Tuning a nanobody against the ribosomal silencing factor RsfS

The target is RsfS from Chlorobiaceae: MKSEHESNEAMVQEIEESELLAQRIAELALEKKCEVVKILDVRGLTSITDFFVIATADSERKAKASADHILDELRTEEGERPLHVEGLDSQHWILLDYVDVVVHLFLPDERRFYDLESLWSDAPTTLVG

The starting nanobody is: QVQLAESGGGLVQPGGSLRLSCSASGGLDDIIVVGWYRQAPGKQRELVASINLGSNYTTNYADSVKGRFTISRDNVEKRVYLEMNNLKPEDTAVYYCNALRDTKLYWGQGTQVTVSS

Predicted starting complex, target first:
């Protein structure tokens, strides 16, 4: 017989490493003054990843600097390297694929136009800043 | 590996129409979004239209082309189109399609659109 204690304990889970990674990435984006930084929890909604981190950089220079900051700090702190990086040449839309977390750094027009967030309107969303 | 190909560019007079097509070598399966950019001589590349293929096919347009350009998907031909009506000389540019598949971004090689009398 499953006890009520076991049921409550099953609903209270440790923060997974992918969620901690997403939170750390969002912090790093904020350190570089990215705006409207959101974490989308897509676990159970897609097989692409566990979390998206979506942020706006108001210039190509800020987008590149933010991507570099994330890449450098995660490598130094966690030994984390992305599976791949896209968009560094145009800097209008930079994608960092850390497998369990996918980062989208957009210039304002790209974020508004592509509206990736609408694909995941059912995802729990955290506005980090 | 996906390769995008644009077609349908050409020379038209002001007020004319063209339809650009974007196709992917593996088809459009797993393509999440498609955007059309343009780059005029001496100018930076700009996003002019987008379609979200993973939702209700939400579309967005730059103000400069709203009401004149329409982006759409043809489910039968598995292509994304940019229908350009009432073309103006300032629409002259190389037009590129861009797509996100899973976590990879792809660009086409571009197609020239020239609007002149």
């Amino acid at each position: 017989m499953k006890s009520e204690h076991e049921s409550n304990e099953a609903m209270v889970q440790e923060i997974e490493e992918s969620e901690l990674l997403a939170q750390r990435i969002a912090e790093l984006a904020l350190e570089k003054k990215c705006e409207v930084v959101k974490i989308l929890d897509v676990r159970g909604l897609t097989s692409i990843t566990d979390f998206f981190v979506i942020a706006t950089a108001d210039s190509e220079r800020k987008a590149k600097a933010s991507a570099d900051h994330i890449l450098d700090e995660l490598r130094t702190e966690e030994g984390e390297r992305p599976l791949h990086v896209e968009g560094l040449d145009s800097q209008h839309w930079i994608l960092l694929d850390y497998v369990d977390v996918v980062v989208h750094l957009f210039l304002p027009d790209e974020r508004r136009f592509y509206d990736l967030e609408s694909l995941w309107s059912d995802a729990p969303t955290t506005l980090v800043g | 590996q996906v390769q995008l190909a644009e077609s349908g560019g050409g020379l038209v007079q002001p007020g004319g129409s063209l339809r650009l097509s974007c196709s992917a070598s593996g088809g459009l399966d797993d393509i999440i979004v498609v955007g059309w950019y343009r780059q005029a001589p001496g100018k930076q590349r700009e996003l002019v239209a987008s379609i979200n293929l993973g939702s209700n096919y939400t579309t967005n347009y730059a103000d400069s082309v709203k009401g004149r350009f329409t982006i759409s998907r043809d489910n039968v031909e598995k292509r994304v189109y940019l229908e350009m009506n009432n073309l103006k000389p300032e629409d002259t540019a190389v037009y590129y399609c861009n797509a996100l598949r899973d976590t990879k971004l792809y660009w086409g090689q571009g197609t020239q659109v020239t609007v002149s009398s």

The site combines a helix and loop spanning RsfS E110 to L119 with strands carrying H84, E86, W93 and D97. Residues are numbered sequentially along each chain, with no antibody scheme. Every structure here is a prediction, and the binding outcomes are computed from those structures rather than measured.

The first trial is S50->N in the nanobody's CDR2, where serine hydrogen-bonds to the backbone of target F113 and rests against F113 and Y114. The mutation is predicted to weaken binding sharply. No reliable complex emerges, perhaps because the longer, polar amide fits badly against two aromatic rings.

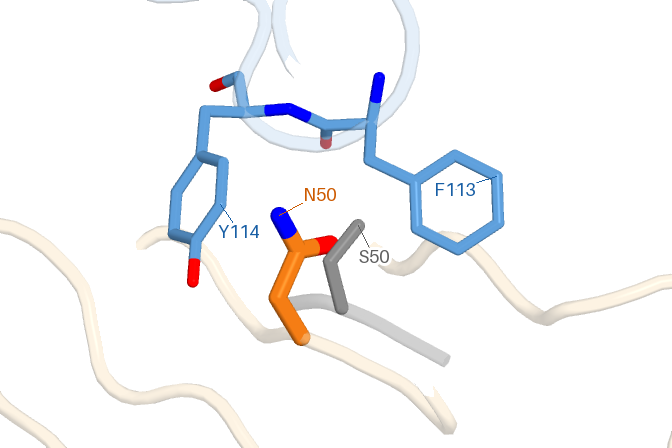
S50->N beside target F113 and Y114, with the old side chain gray, the new one orange and the target's residues blue. Dashes in these pictures mark polar contacts in a single prediction; a bond that most other predictions lack is treated as absent in the text.

Next comes S55->T + L105->D. In CDR2, S55 only grazes target S118 and L119, while L105 in CDR3 lies against target E86 and W93. The pair ranks far lower than the start, with no dependable placement. Aspartate could repel E86, but the two mutations cannot be separated.

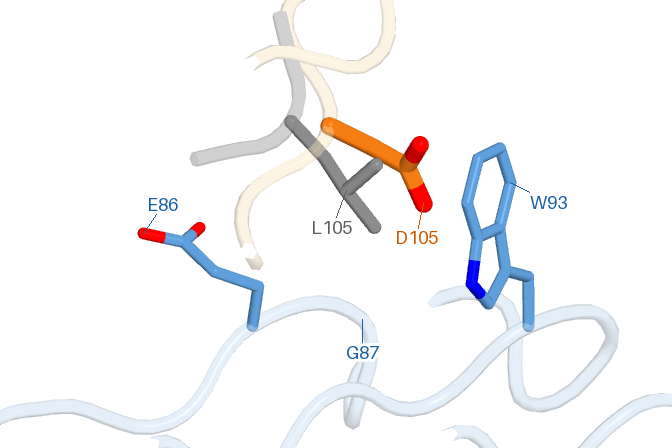
L105->D near target E86, G87 and W93, with the variant laid onto the earlier pose.

T103->F replaces a CDR3 threonine that hydrogen-bonds to target H84 and D97 and touches L95, D97 and V102. This is expected to hurt. The binding mode becomes uncertain, plausibly because phenylalanine lacks the hydroxyl that serves those polar partners.

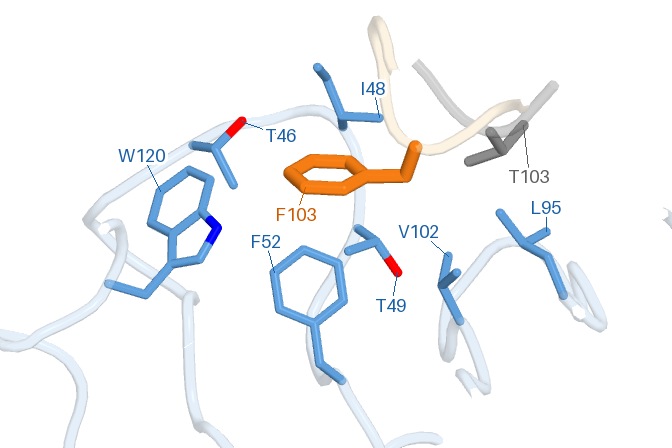
T103->F with target residues including I48, F52, L95 and V102.

N52->S shortens a CDR2 residue that hydrogen-bonds to the target backbone at Y114 and D115 and touches L119. The variant is a much poorer predicted binder and finds no convincing position. Serine is probably too short to replace the amide's bonds.

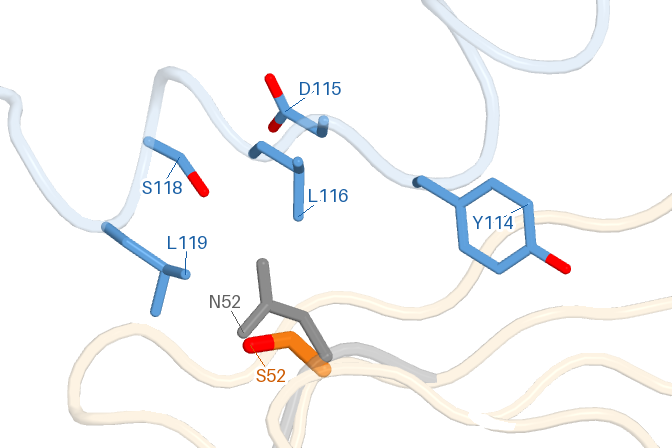
N52->S by target Y114, D115 and L119, with the variant overlaid on the earlier pose.

N52->V + L100->I changes that same asparagine along with a CDR3 leucine that contacts target W93 and L116. Together they are predicted to destabilize the complex greatly, leaving no trustworthy geometry. Valine's side chain cannot hydrogen-bond and isoleucine branches earlier than leucine, so either could be responsible.

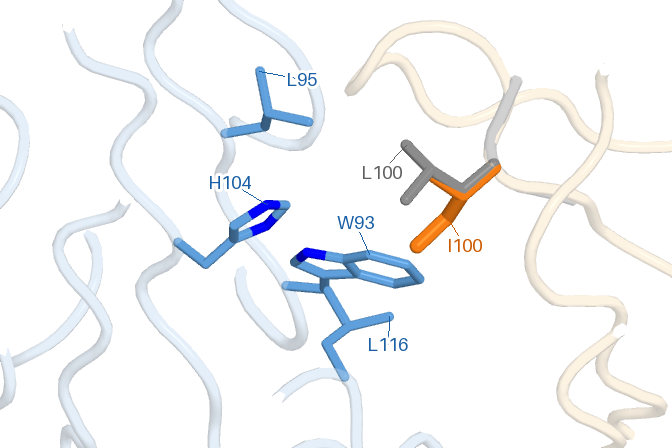
L100->I near target W93, L95, H104 and L116, with the variant superimposed on the earlier pose.

In CDR1, V33->H swaps a valine nestled among target W93, Y114 and L116. It ranks far lower, and its placement is unresolved. A larger, polar ring likely suits this hydrophobic hollow poorly.

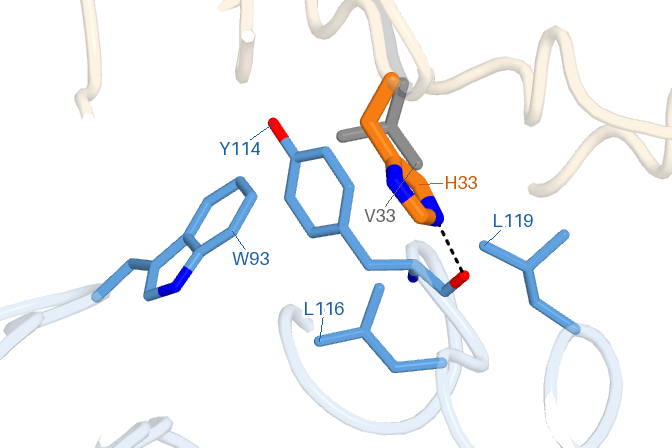
V33->H among target W93, Y114, L116 and L119.

S50->T returns to the serine beside target F113 and Y114. This variant is a better predicted binder and becomes the running best. Threonine keeps the same contacts, including the bond to the F113 backbone. Unlike asparagine, it preserves a short hydroxyl, and its extra methyl may fit the rings more snugly.

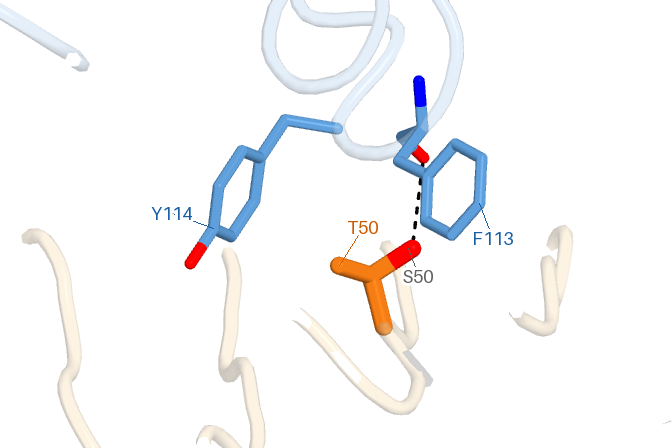
S50->T beside target F113 and Y114.

With T50 in place, V33->P revisits the valine touching target W93, Y114 and L116. Predicted binding weakens substantially. Proline loses W93, and although the nanobody's Y37 now leans on target Y114, their hydrogen bond disappears, as does the one from nanobody N52 to target D115. The rigid ring may unsettle its neighbors.

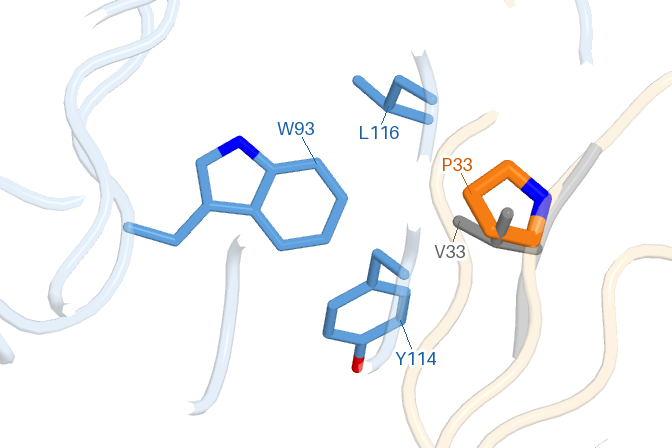
V33->P with target W93, Y114 and L116.

I32->F + Y57->G pairs a CDR1 residue touching target L119 with a CDR2 residue that has no lasting target contact. The combination is expected to help, and both mutations are carried forward. Phenylalanine reaches target I48 and W120 as well as L119, while nanobody V33 loses target L116. Wider hydrophobic coverage could explain the gain, but G57 may contribute despite making no steady contact.

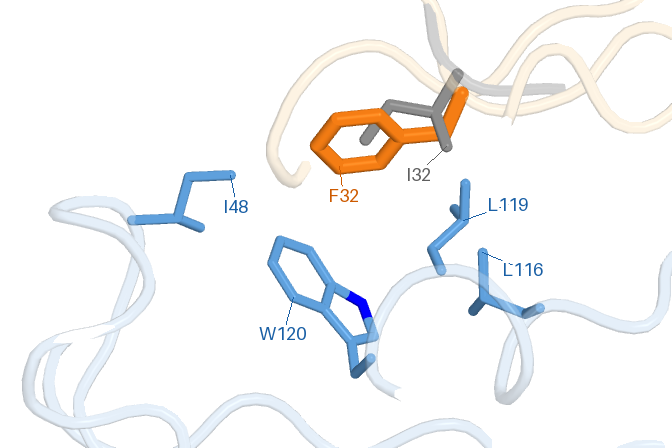
I32->F near target I48, L116, L119 and W120.

F32->L then trims the side chain spanning target I48, L119 and W120. It ranks higher still, making it the running best. Leucine retains only L119, so the contacts don't explain the improvement, though the ring's extra reach appears dispensable.

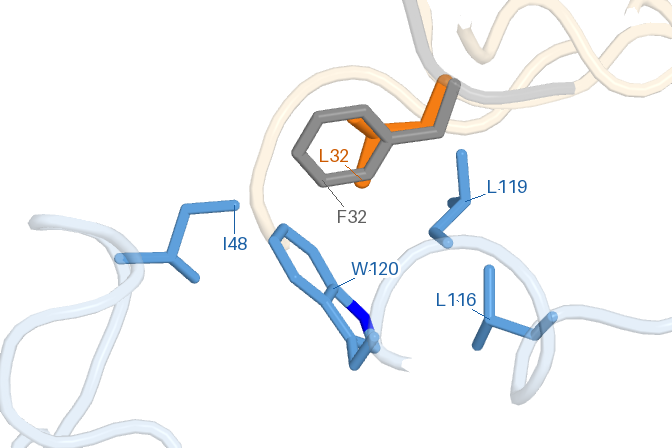
F32->L near target I48, L116, L119 and W120.

L100->W enlarges the CDR3 leucine, which now touches target W93, H104 and L116. The result is a far poorer predicted binder. Tryptophan adds target F52 and L95, but nanobody N52 loses its bonds to the backbone of target Y114 and D115. The bulk may push CDR2 out of position.

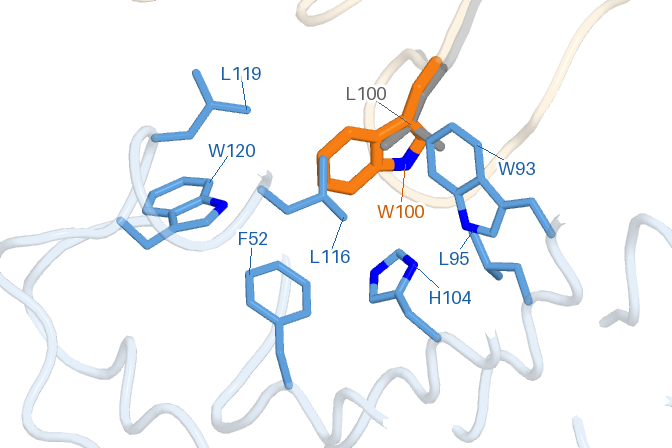
L100->W among target residues including F52, W93, L95, H104 and L116.

L32->G removes the side chain resting on target L119. This is expected to hurt badly. Glycine scarcely reaches L119, suggesting that the position needs hydrophobic substance, and it may also loosen the loop.

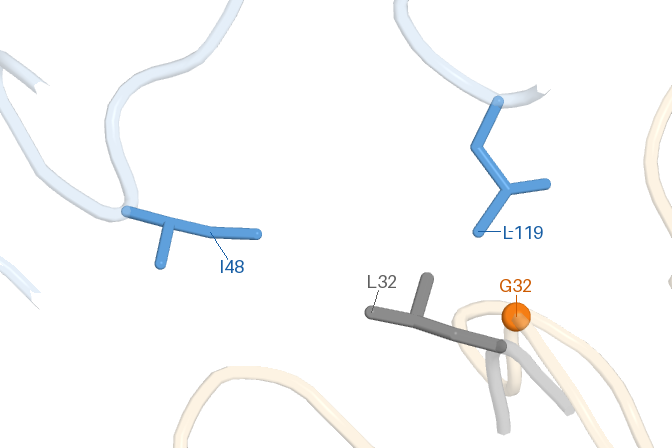
L32->G near target I48 and L119.

T103->F is tried again on the running best, where threonine bonds to target D97, touches V102 and uses its backbone to bond to H84. This time it ranks far lower. Phenylalanine meets target I48, F52 and V102 but gives up both hydrogen bonds, and nanobody N52 loses a bond to target S118. The new hydrophobic contacts seem a poor trade for polar anchoring.

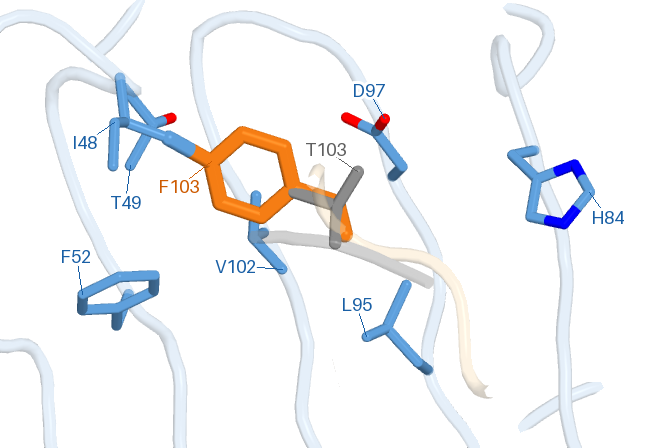
T103->F with target residues including I48, F52, H84, D97 and V102.

K104->R alters a CDR3 lysine lying against target H84. Predicted binding is essentially unchanged, so lysine stays. Arginine keeps H84 and forms a salt bridge with target E86, while nanobody L32 gains target W120. Competition from water may offset the salt bridge's benefit.

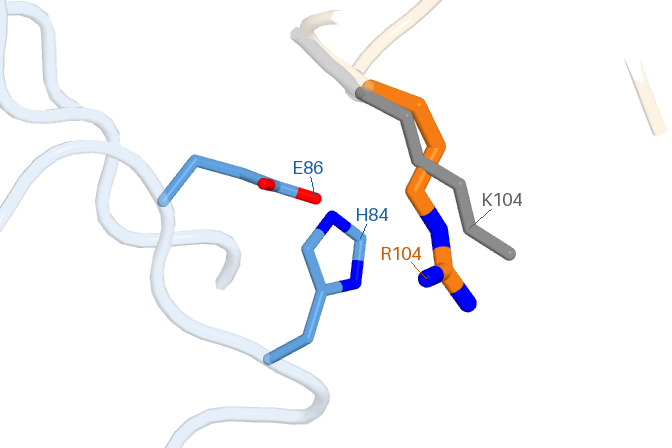
K104->R beside target H84 and E86.

D102->E + L105->N changes two CDR3 residues, an aspartate that just brushes target I48 and the leucine against target E86 and W93. The pair is predicted to destabilize the complex markedly. E102 settles against I48, and N105 hydrogen-bonds to E86 while still touching W93. However, nanobody L32, V33 and Y37 lose their links to target L119, W93 and E110, respectively. The interface seems to shift, and neither mutation can be singled out.

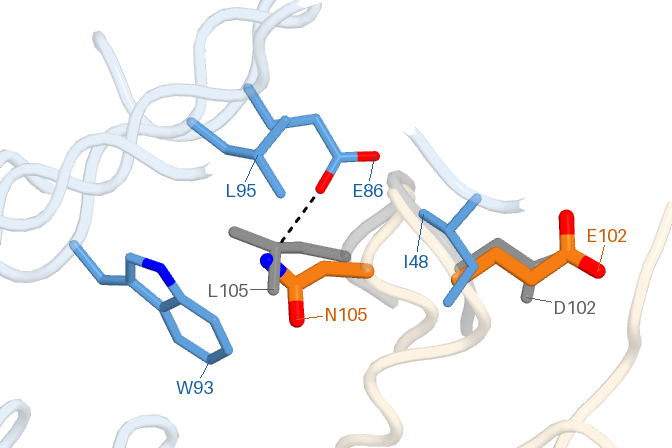
L105->N and D102->E near target I48, E86, W93 and L95.

L105->Y changes only the leucine against target E86 and W93. The variant ranks far below the running best. Tyrosine adds target G87 and L95 and hydrogen-bonds to the backbone of G87 and W93, while nanobody L100 loses target H104. These contacts hardly explain so large a drop, though a bigger, more polar side chain may displace CDR3.

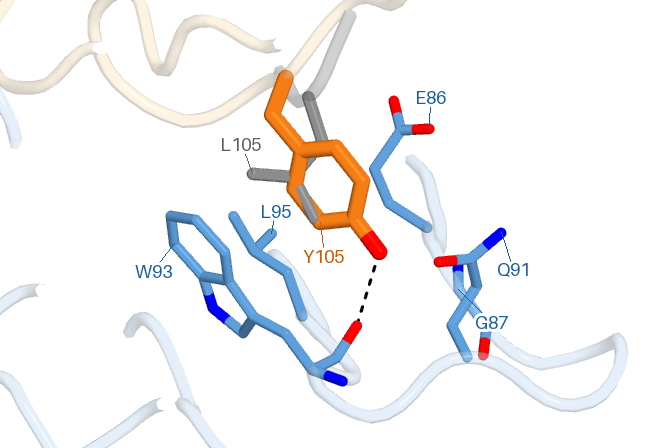
L105->Y among target E86, G87, Q91, W93 and L95.

The overall best carries I32->L + S50->T + Y57->G and is a far better predicted binder than the start, with a confidently modelled interface.

Its sequence is: QVQLAESGGGLVQPGGSLRLSCSASGGLDDILVVGWYRQAPGKQRELVATINLGSNGTTNYADSVKGRFTISRDNVEKRVYLEMNNLKPEDTAVYYCNALRDTKLYWGQGTQVTVSS

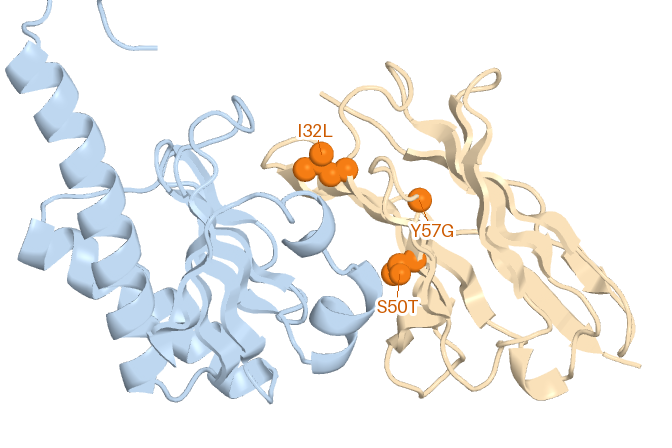
The final complex, with the target pale blue, the nanobody pale orange and the side chains that differ from the start as orange spheres.

Against RsfS, the predictions favor compact hydrophobic side chains framed by well-placed hydrogen bonds. On the nanobody, that means leucine at 32 for target L119, valine at 33 for W93 and Y114, and leucines at 100 and 105 around W93. The favored polar anchors are threonine at 50 for the target's F113 backbone, asparagine at 52 for its Y114 and D115 backbone, and threonine at 103 for H84 and D97. Nanobody Y37, L47, N60 and N98 also engage the stretch from target E110 to Y114, though they are never varied. Position 104 accepts lysine or arginine.

The predictions disfavor large aromatics at 100, 103 and 105, histidine or proline at 33, glycine at 32, asparagine at 50 and serine at 52. Extra contacts at one position are no assurance of stronger predicted binding, especially when existing hydrogen bonds are lost.